# Fitting a minibinder to a FAS1 domain

The surface this binder covers is made of short helices and the loops around them, with small hydrophobic footholds beside a mostly acidic stretch. It belongs to a FAS1 domain-containing protein from Dacrymycetaceae, and the binder is a 63-residue miniprotein. All structures here are computed, and every change in binding is a prediction rather than a measurement.

Target sequence: MRILLSTFTTALSIAALCEAQTKHILMTDQSHMDVYAPITTSEPTLADLLTVHTIGSIWYDYAREVEPISLRLSDTSPSSKSTLFVPVNKAIMALHRKPHEGPAGDDVEITDDKAKVNVERWVSAHIVPTAPLDMATERAYPTLLDGHDVFFKRTTETGEEWQQYTLNANICIVSKAPASNGDIYFIDGVLDV

Starting binder: SEELIREVRRLIPRDERFFRQNDEQAAAAARRDDEGAAEFRRMYRREKDKFETLTSLYARLTA

The predicted pose of the binder on its target:
Amino acid sequence: MRILLSTFTTALSIAALCEAQTKHILMTDQSHMDVYAPITTSEPTLADLLTVHTIGSIWYDYAREVEPISLRLSDTSPSSKSTLFVPVNKAIMALHRKPHEGPAGDDVEITDDKAKVNVERWVSAHIVPTAPLDMATERAYPTLLDGHDVFFKRTTETGEEWQQYTLNANICIVSKAPASNGDIYFIDGVLDV
Amino acid sequence: SEELIREVRRLIPRDERFFRQNDEQAAAAARRDDEGAAEFRRMYRREKDKFETLTSLYARLTA
């Protein structure tokens, strides 16, 4: 499959770029599950789905290092619903600075304690503590990381609701997996911390 | 849900093979105190915990 980003001009829409990136990511993944069908009587939790959806396994490995978050992913309490924006493995592997290393402006030596804080902040930035989200309102949704919000911008009118929007202007949503305690959106980028 | 069951059935033998291939290193790491052994124990525990989630999910899907 050809990567079209290098051949695109400013005339191409964001929706077209997202569609191409989605196809590339899904075609190169060894495990592929489409948008979850709505019919189940024992719907899996976020933790269950993240164990199966290995396209997001790197983010999940980091999330399991943060005990309050790990517990939240398995929590079926009606008041504990979450929406996860899980970067696909390829997006994390492309990072110049790994999640434990912190923001690019930090020149200090990374201790074990600092690395844990950096990971917790990074994972938290990808979690909104409510579900479902209404993408059409264009409101900002606070994440578990204070001062860091997500928002949706409509780029097309075709497809499922989540296919019509980008996250934080330029991050493509490549698939959705609904769970008993929330929703997972797999994304082609990483949220800023 | 049929696709979910199929994926779980594919992943279980892969994970069982991983543990079988790493059992001796896990036993060796349990006896050592160096940083490499500690890192291996954390990784091995993480994979075990994920596998327990996977097998629990399978039991629920096929009950």
């Amino acid at each position: 499959m050809r990567i079209l980003l290098s051949t695109f001009t400013t005339a191409l829409s964001i929706a077209a770029l997202c569609e191409a990136q989605t196809k590339h990511i899904l075609m190169t993944d060894q495990s592929h599950m489409d948008v979850y069908a709505p019919i189940t009587t024992s719907e899996p939790t976020l933790a269950d789905l993240l164990t199966v959806h290995t396209i997001g396994s790197i983010w999940y490995d980091y999330a399991r290092e943060v005990e309050p978050i790990s517990l939240r992913l398995s929590d079926t309490s009606p008041s504990s619903k979450s929406t996860l924006f899980v970067p696909v493995n390829k997006a994390i592997m492309a990072l110049h600075r790994k999640p434990h290393e912190g923001p690019a402006g930090d020149d200090v030596e990374i201790t074990d304690d600092k690395a844990k804080v950096n990971v917790e902040r990074w994972v938290s930035a990808h979690i909104v503590p409510t579900a479902p989200l209404d993408m059409a309102t264009e409101r900002a949704y606070p994440t578990l990381l204070d001062g860091h919000d997500v928002f949706f911008k409509r780029t097309t009118e075709t497809g499922e609701e989540w296919q019509q929007y980008t996250l934080n202007a330029n991050i493509c949503i490549v698939s959705k997996a609904p769970a008993s305690n929330g929703d997972i959106y797999f994304i082609d980028g990483v949220l800023d911390v | 849900s049929e696709e979910l069951i199929r994926e779980v059935r594919r992943l279980i033998p892969r994970d069982e093979r991983f543990f079988r291939q790493n059992d001796e290193q896990a036993a060796a790491a349990a006896r050592r105190d160096d940083e490499g052994a500690a890192e291996f124990r954390r990784m091995y525990r993480r994979e075990k915990d994920k596998f327990e989630t996977l097998t629990s999910l399978y039991a629920r899907l096929t009950a």

The binder's first helix rests L4 and L11 on target V52, with L4 also reaching target P44 and L49. Its second helix lays T53 and L54 on target T51, and L57 on target P44 and D48. Salt bridges join binder R46 and K50 to target D61, binder D49 to target R64, and binder R60 to target D48.

Each variant is compared with the parent sequence, the best design up to that point. All changes are in the binder.

## R14K, R46Y and D49N

What happens when lysine replaces an arginine and two charged residues turn neutral? The variant scores below the parent sequence. Binder Y46 and N49 give up the salt bridges to target D61 and R64 without finding new partners, and K14 loses a faint touch on target T54. The missing charge pairs are a plausible cause.

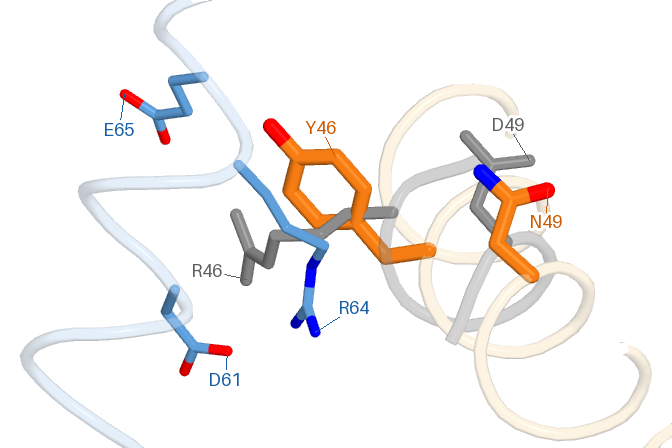
R46Y and D49N near target D61, R64 and E65, with old side chains gray, new ones orange and target residues blue. Here and below, any dashes link polar atoms that lie close in one sampled model; a bond that most other predictions lack is treated as absent in the text.

## E7D, V8I, R10G and L54V

How does the binder take three trimmed side chains and one enlarged? Predicted binding is sharply reduced, and no reliable pose emerges. Binder E7, V8 and R10 only graze the target in the parent sequence, while L54 rests on target T51. Valine may fall short there, and glycine could loosen the first helix.

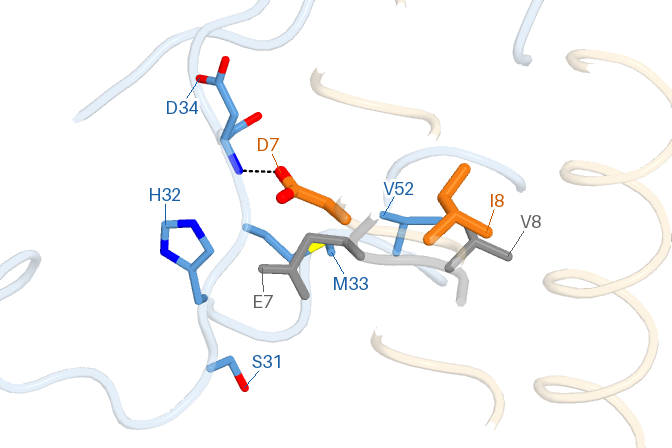
E7D and V8I beside target S31, H32, M33, D34 and V52.

## E7R, D49L and L57E

What comes of rearranging charge across both helices? The predicted effect is strongly negative, with the binder's placement uncertain. D49L removes the partner of target R64. L57E puts a carboxylate where leucine lay against target P44 and D48, which could repel that aspartate.

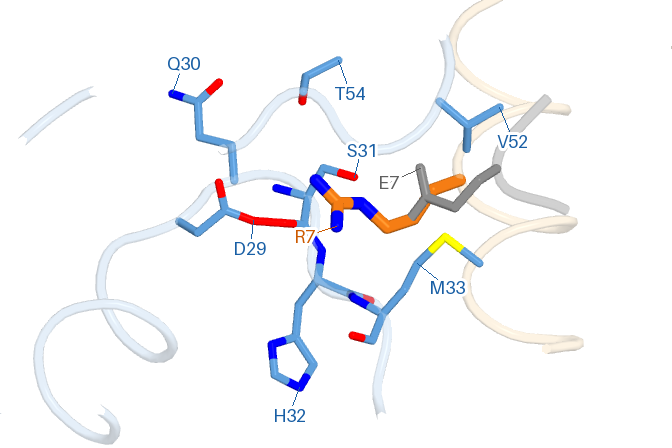
E7R overlaid on the parent pose, near target S31, H32, M33 and V52.

## E3P, L4Q, D49E and L57A

What do a proline, a longer acid and two leucine replacements do? The variant scores far below the parent sequence and has no trustworthy pose. Binder L4 and L57 both cover target P44, so polar glutamine and small alanine probably strip hydrophobic contact from the same area.

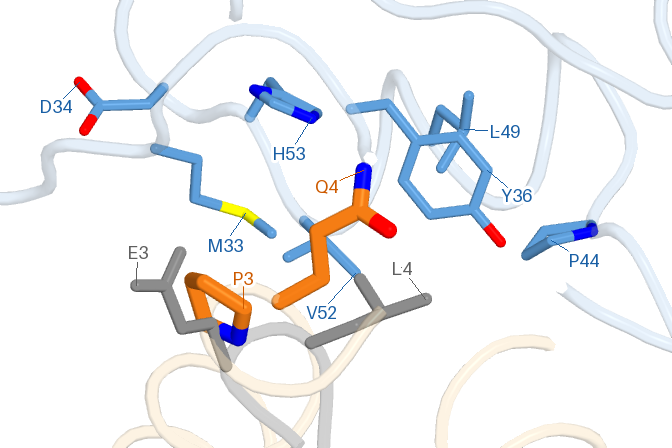
L4Q and E3P overlaid on the parent pose, near target D34, P44, L49 and V52.

## L4Q, L11F and L54A

Can three interface leucines become polar, aromatic and small? The combination is computed to be highly unfavorable, leaving the binding mode unresolved. Binder L4 and L11 share target V52, and L54 meets target T51. All three nonpolar contacts are altered together, so their separate costs are unknown.

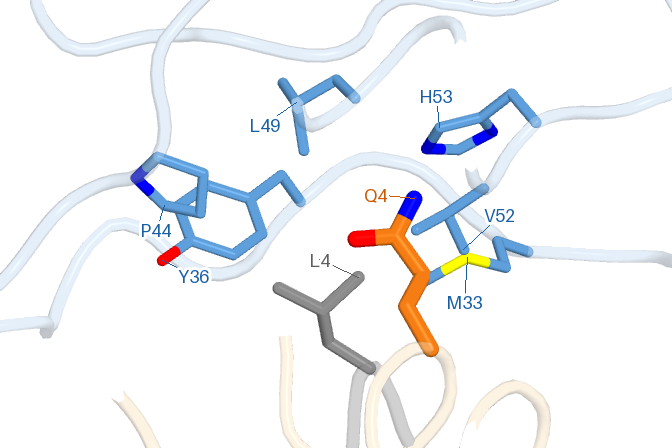
L4Q overlaid on the parent pose, near target P44, L49 and V52.

## E7F, L11R, R46K and T53P

What if both helices change in shape and chemistry? The variant is far inferior by the score and cannot be placed with confidence. L11R brings charge to a contact with nonpolar target V52. T53P may distort the second helix where it meets target T51.

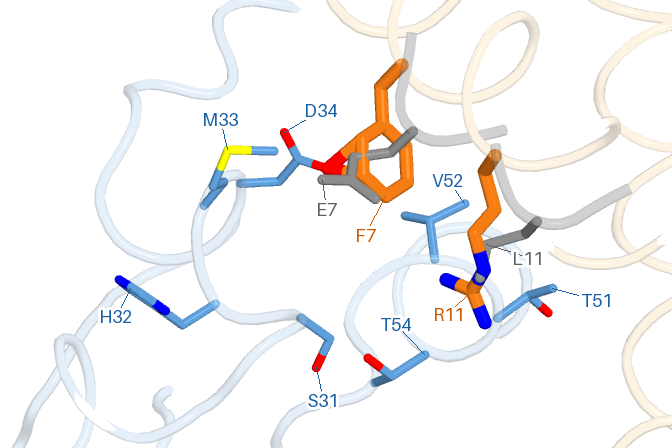
E7F and L11R near target S31, T51, V52 and T54.

## A38K, E39A and R46I

What follows when the second helix gains a lysine and loses two other charged residues? Predicted binding is greatly improved, and this becomes the parent sequence. Binder R46 had paired with target D61, whereas I46 lies against target R64 and E65. Isoleucine may suit the nonpolar stems of those long side chains. The gain comes even though binder D49 loses its bridge to target R64.

Positions 38 and 39 make no lasting target contact before or after. They do make the binder more positive, however, which could help near an acidic surface, so I46 cannot take sole credit.

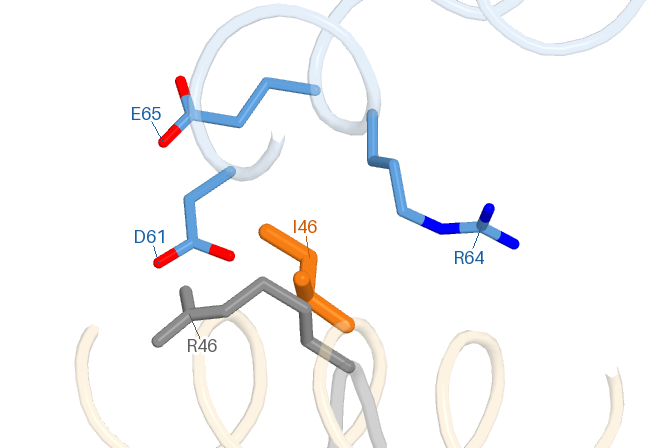
R46I beside target D61, R64 and E65.

## L4Y, E7Y, V8P and R10Q

How does the first helix respond to two tyrosines, a proline and a glutamine? The predicted effect is heavily negative, with no dependable pose. In the current parent sequence, binder L4 contacts target I39 and V52, E7 contacts target H32, M33 and V52, and R10 contacts target H32. The rings may crowd this area while proline disrupts the helix.

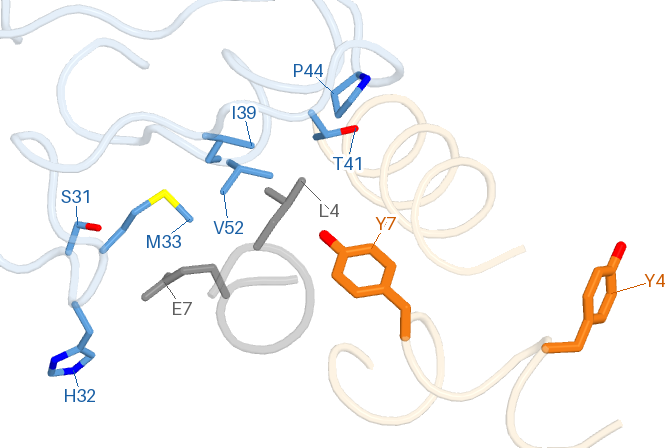
L4Y and E7Y overlaid on the parent pose, near target H32, M33, I39 and V52.

## L4W, E7K, R10S and I46Q

What about a reworked first helix alongside a polar residue at 46? The variant scores well below the parent sequence, and its docking is uncertain. Tryptophan may be too large beside target I39 and V52, and glutamine offers target R64 and E65 less nonpolar surface than isoleucine.

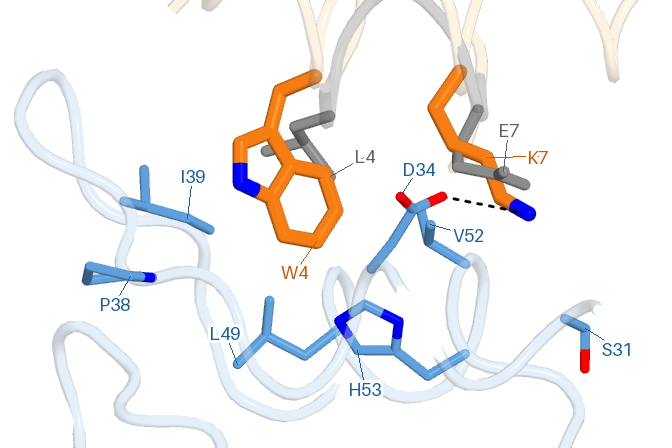
L4W and E7K near target S31, D34, I39 and V52.

## L4A, E7I and K50I

What happens with a smaller residue at 4 and isoleucines in place of two charges? Predicted binding drops steeply, and no pose is convincing. Alanine has little reach toward target I39 and V52. Binder K50 both lay along target Y60 and R64 and paired with target D61, a double role isoleucine cannot fill.

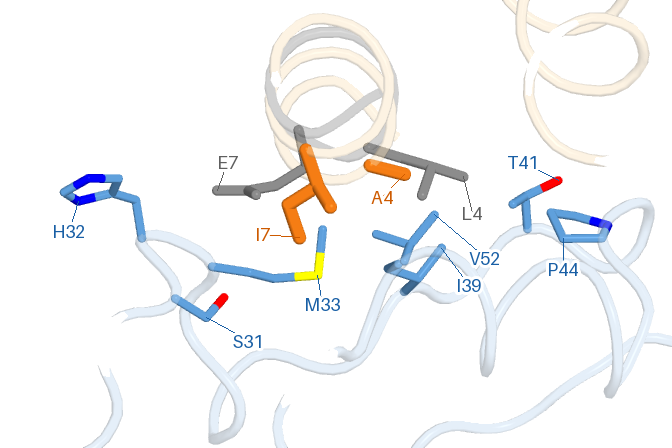
E7I and L4A overlaid on the parent pose, near target H32, M33, I39 and V52.

## D23S, I46R and T55K

How does arginine fare back at 46, with two changes away from the interface? The variant is inferior by the score. Binder R46 again bridges to target D61 and touches R64, but the contact with target E65 goes. Binder D49 also recovers its bridge to target R64. The contacts alone don't explain the decline, and restoring salt bridges evidently does not guarantee a predicted gain.

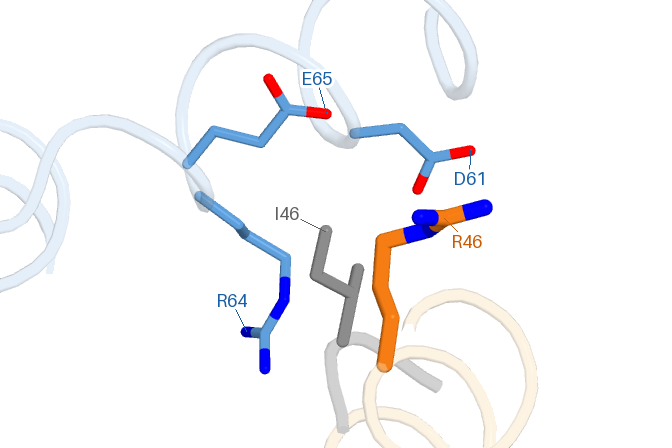
I46R beside target D61, R64 and E65.

## E7W, V8W, R14S and E47Y

What do three aromatic rings and a serine bring? They are computed to be very unfavorable, and the binder finds no well-defined position. E47Y removes a negative charge near target D61, which might help on its own. The adjacent tryptophans, though, may overfill the space around target V52.

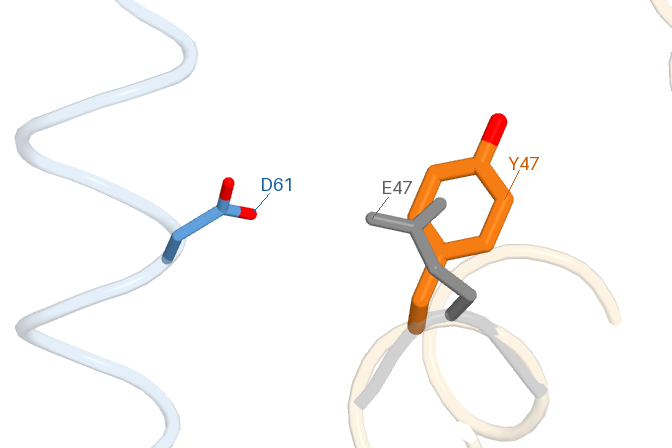
E47Y overlaid on the parent pose, beside target D61.

## D23A, E35P, F40V and M43R

What results from dropping two acids, shrinking a phenylalanine and adding an arginine? The variant scores above the parent sequence and replaces it. Binder M43 had no lasting target contact, but R43 forms a salt bridge with target D61. E35P removes a negative charge near target D112, while positions 23 and 40 stay out of contact.

Nearby, binder R42 now pairs with target E65, D49 regains target R64, and I46 sits against target D61 and R64. Better charge matching is a reasonable inference, although no single change is isolated.

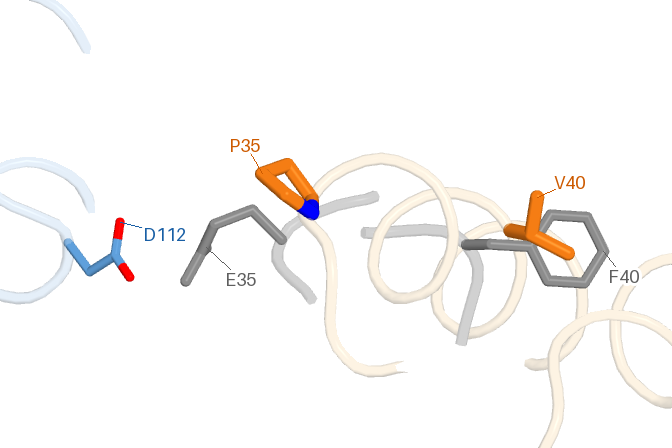
E35P and F40V, with target D112 shown.

## V40F, R43M and I46R

What if three positions return to their starting residues? Predicted binding is much reduced. Binder M43 loses the bridge to target D61. R46 makes one instead, but lacks isoleucine's contact with target R64, and F40 remains off the interface. This suggests the surface prefers arginine at 43 with isoleucine at 46.

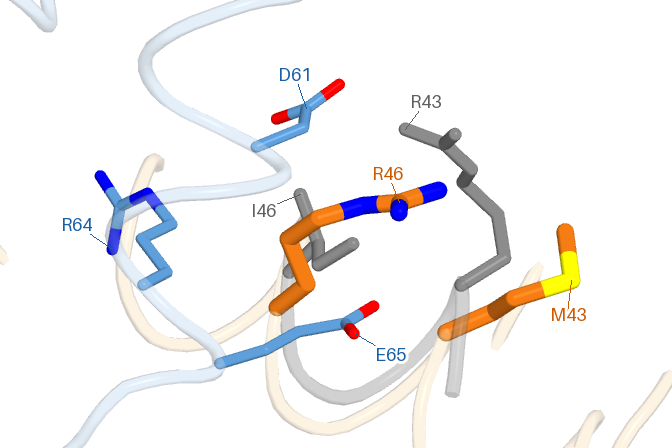
I46R and R43M near target D61, R64 and E65.

## L4W, D49Q and K50S

How does tryptophan at 4 combine with two neutral polar residues? The variant is markedly inferior by the score, without a credible pose. Binder Q49 and S50 cannot form the salt bridges to target R64 and D61, and tryptophan again may crowd target I39 and V52.

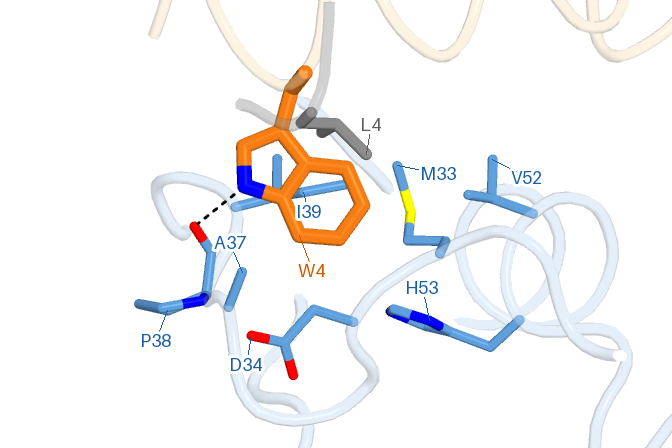
L4W near target M33, I39, V52 and H53.

## L4F, E7D, R10M and K50Y

What do aromatics at 4 and 50 do alongside two peripheral changes? The predicted effect is strongly negative, and the arrangement of the complex is left in doubt. Tyrosine cannot replace binder K50's charge pairing with target D61, and phenylalanine may fit leucine's site poorly. Binder E7 and R10 only brush the target in this parent sequence.

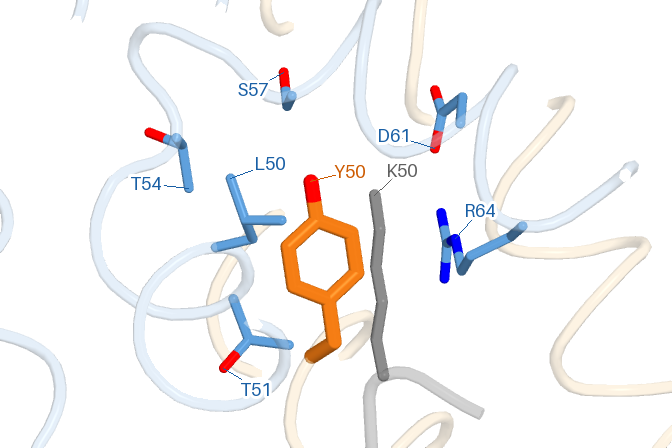
K50Y near target T51, D61 and R64.

## E7I, R14H and I46W

What happens with a larger hydrophobic residue at 46 and two fewer charges on the first helix? The variant scores far below the parent sequence. Binder W46 touches target D61 and E65 but leaves R64. Binder I7 just skims target V52, and H14 loses a slight contact with target T54. These modest shifts don't fully explain the drop, but they hint that shape matters at 46 as well as hydrophobicity.

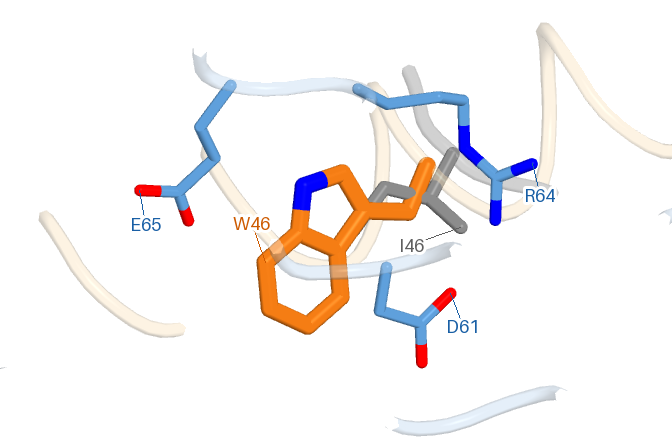
I46W beside target D61, R64 and E65.

## What this target wants

The best design carries A38K, E39A and R46I together with D23A, E35P, F40V and M43R. Its predicted binding is far better than the starting binder's, and its interface is modelled with confidence.

Final binder: SEELIREVRRLIPRDERFFRQNAEQAAAAARRDDPGAKAVRRRYRIEKDKFETLTSLYARLTA

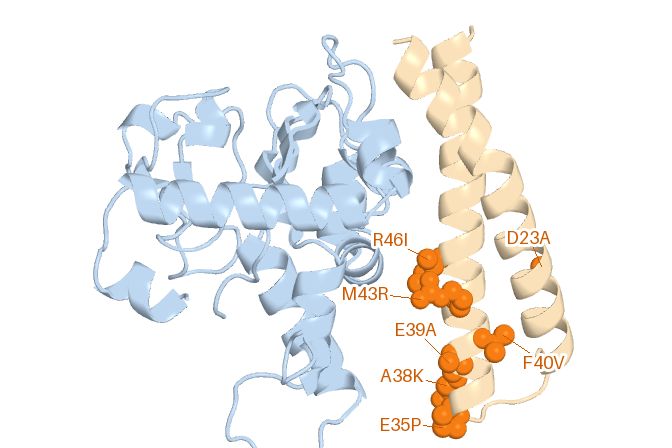
The final complex, with the target pale blue, the binder pale orange and side chains that differ from the start as orange spheres.

The predictions favor keeping leucines on the hydrophobic footholds: binder L4 on target I39 and V52, L11 on target V52, L54 (with T53) on target T51, and L57 on target P44 and D48. They also favor positive side chains facing the target's acids, with binder R42 at E65, R43 and K50 at D61, and R60 at D48. Binder D49 complements target R64, though that bridge appears dispensable. At binder position 46, the preference is for compact, branched isoleucine against target R64.

Variants that replace the interface leucines, remove binder K50, put proline within the contacting stretches of helix or add large aromatics at the interface all fare worse in prediction. Because the changes come in groups, these are patterns to avoid rather than verdicts on single residues.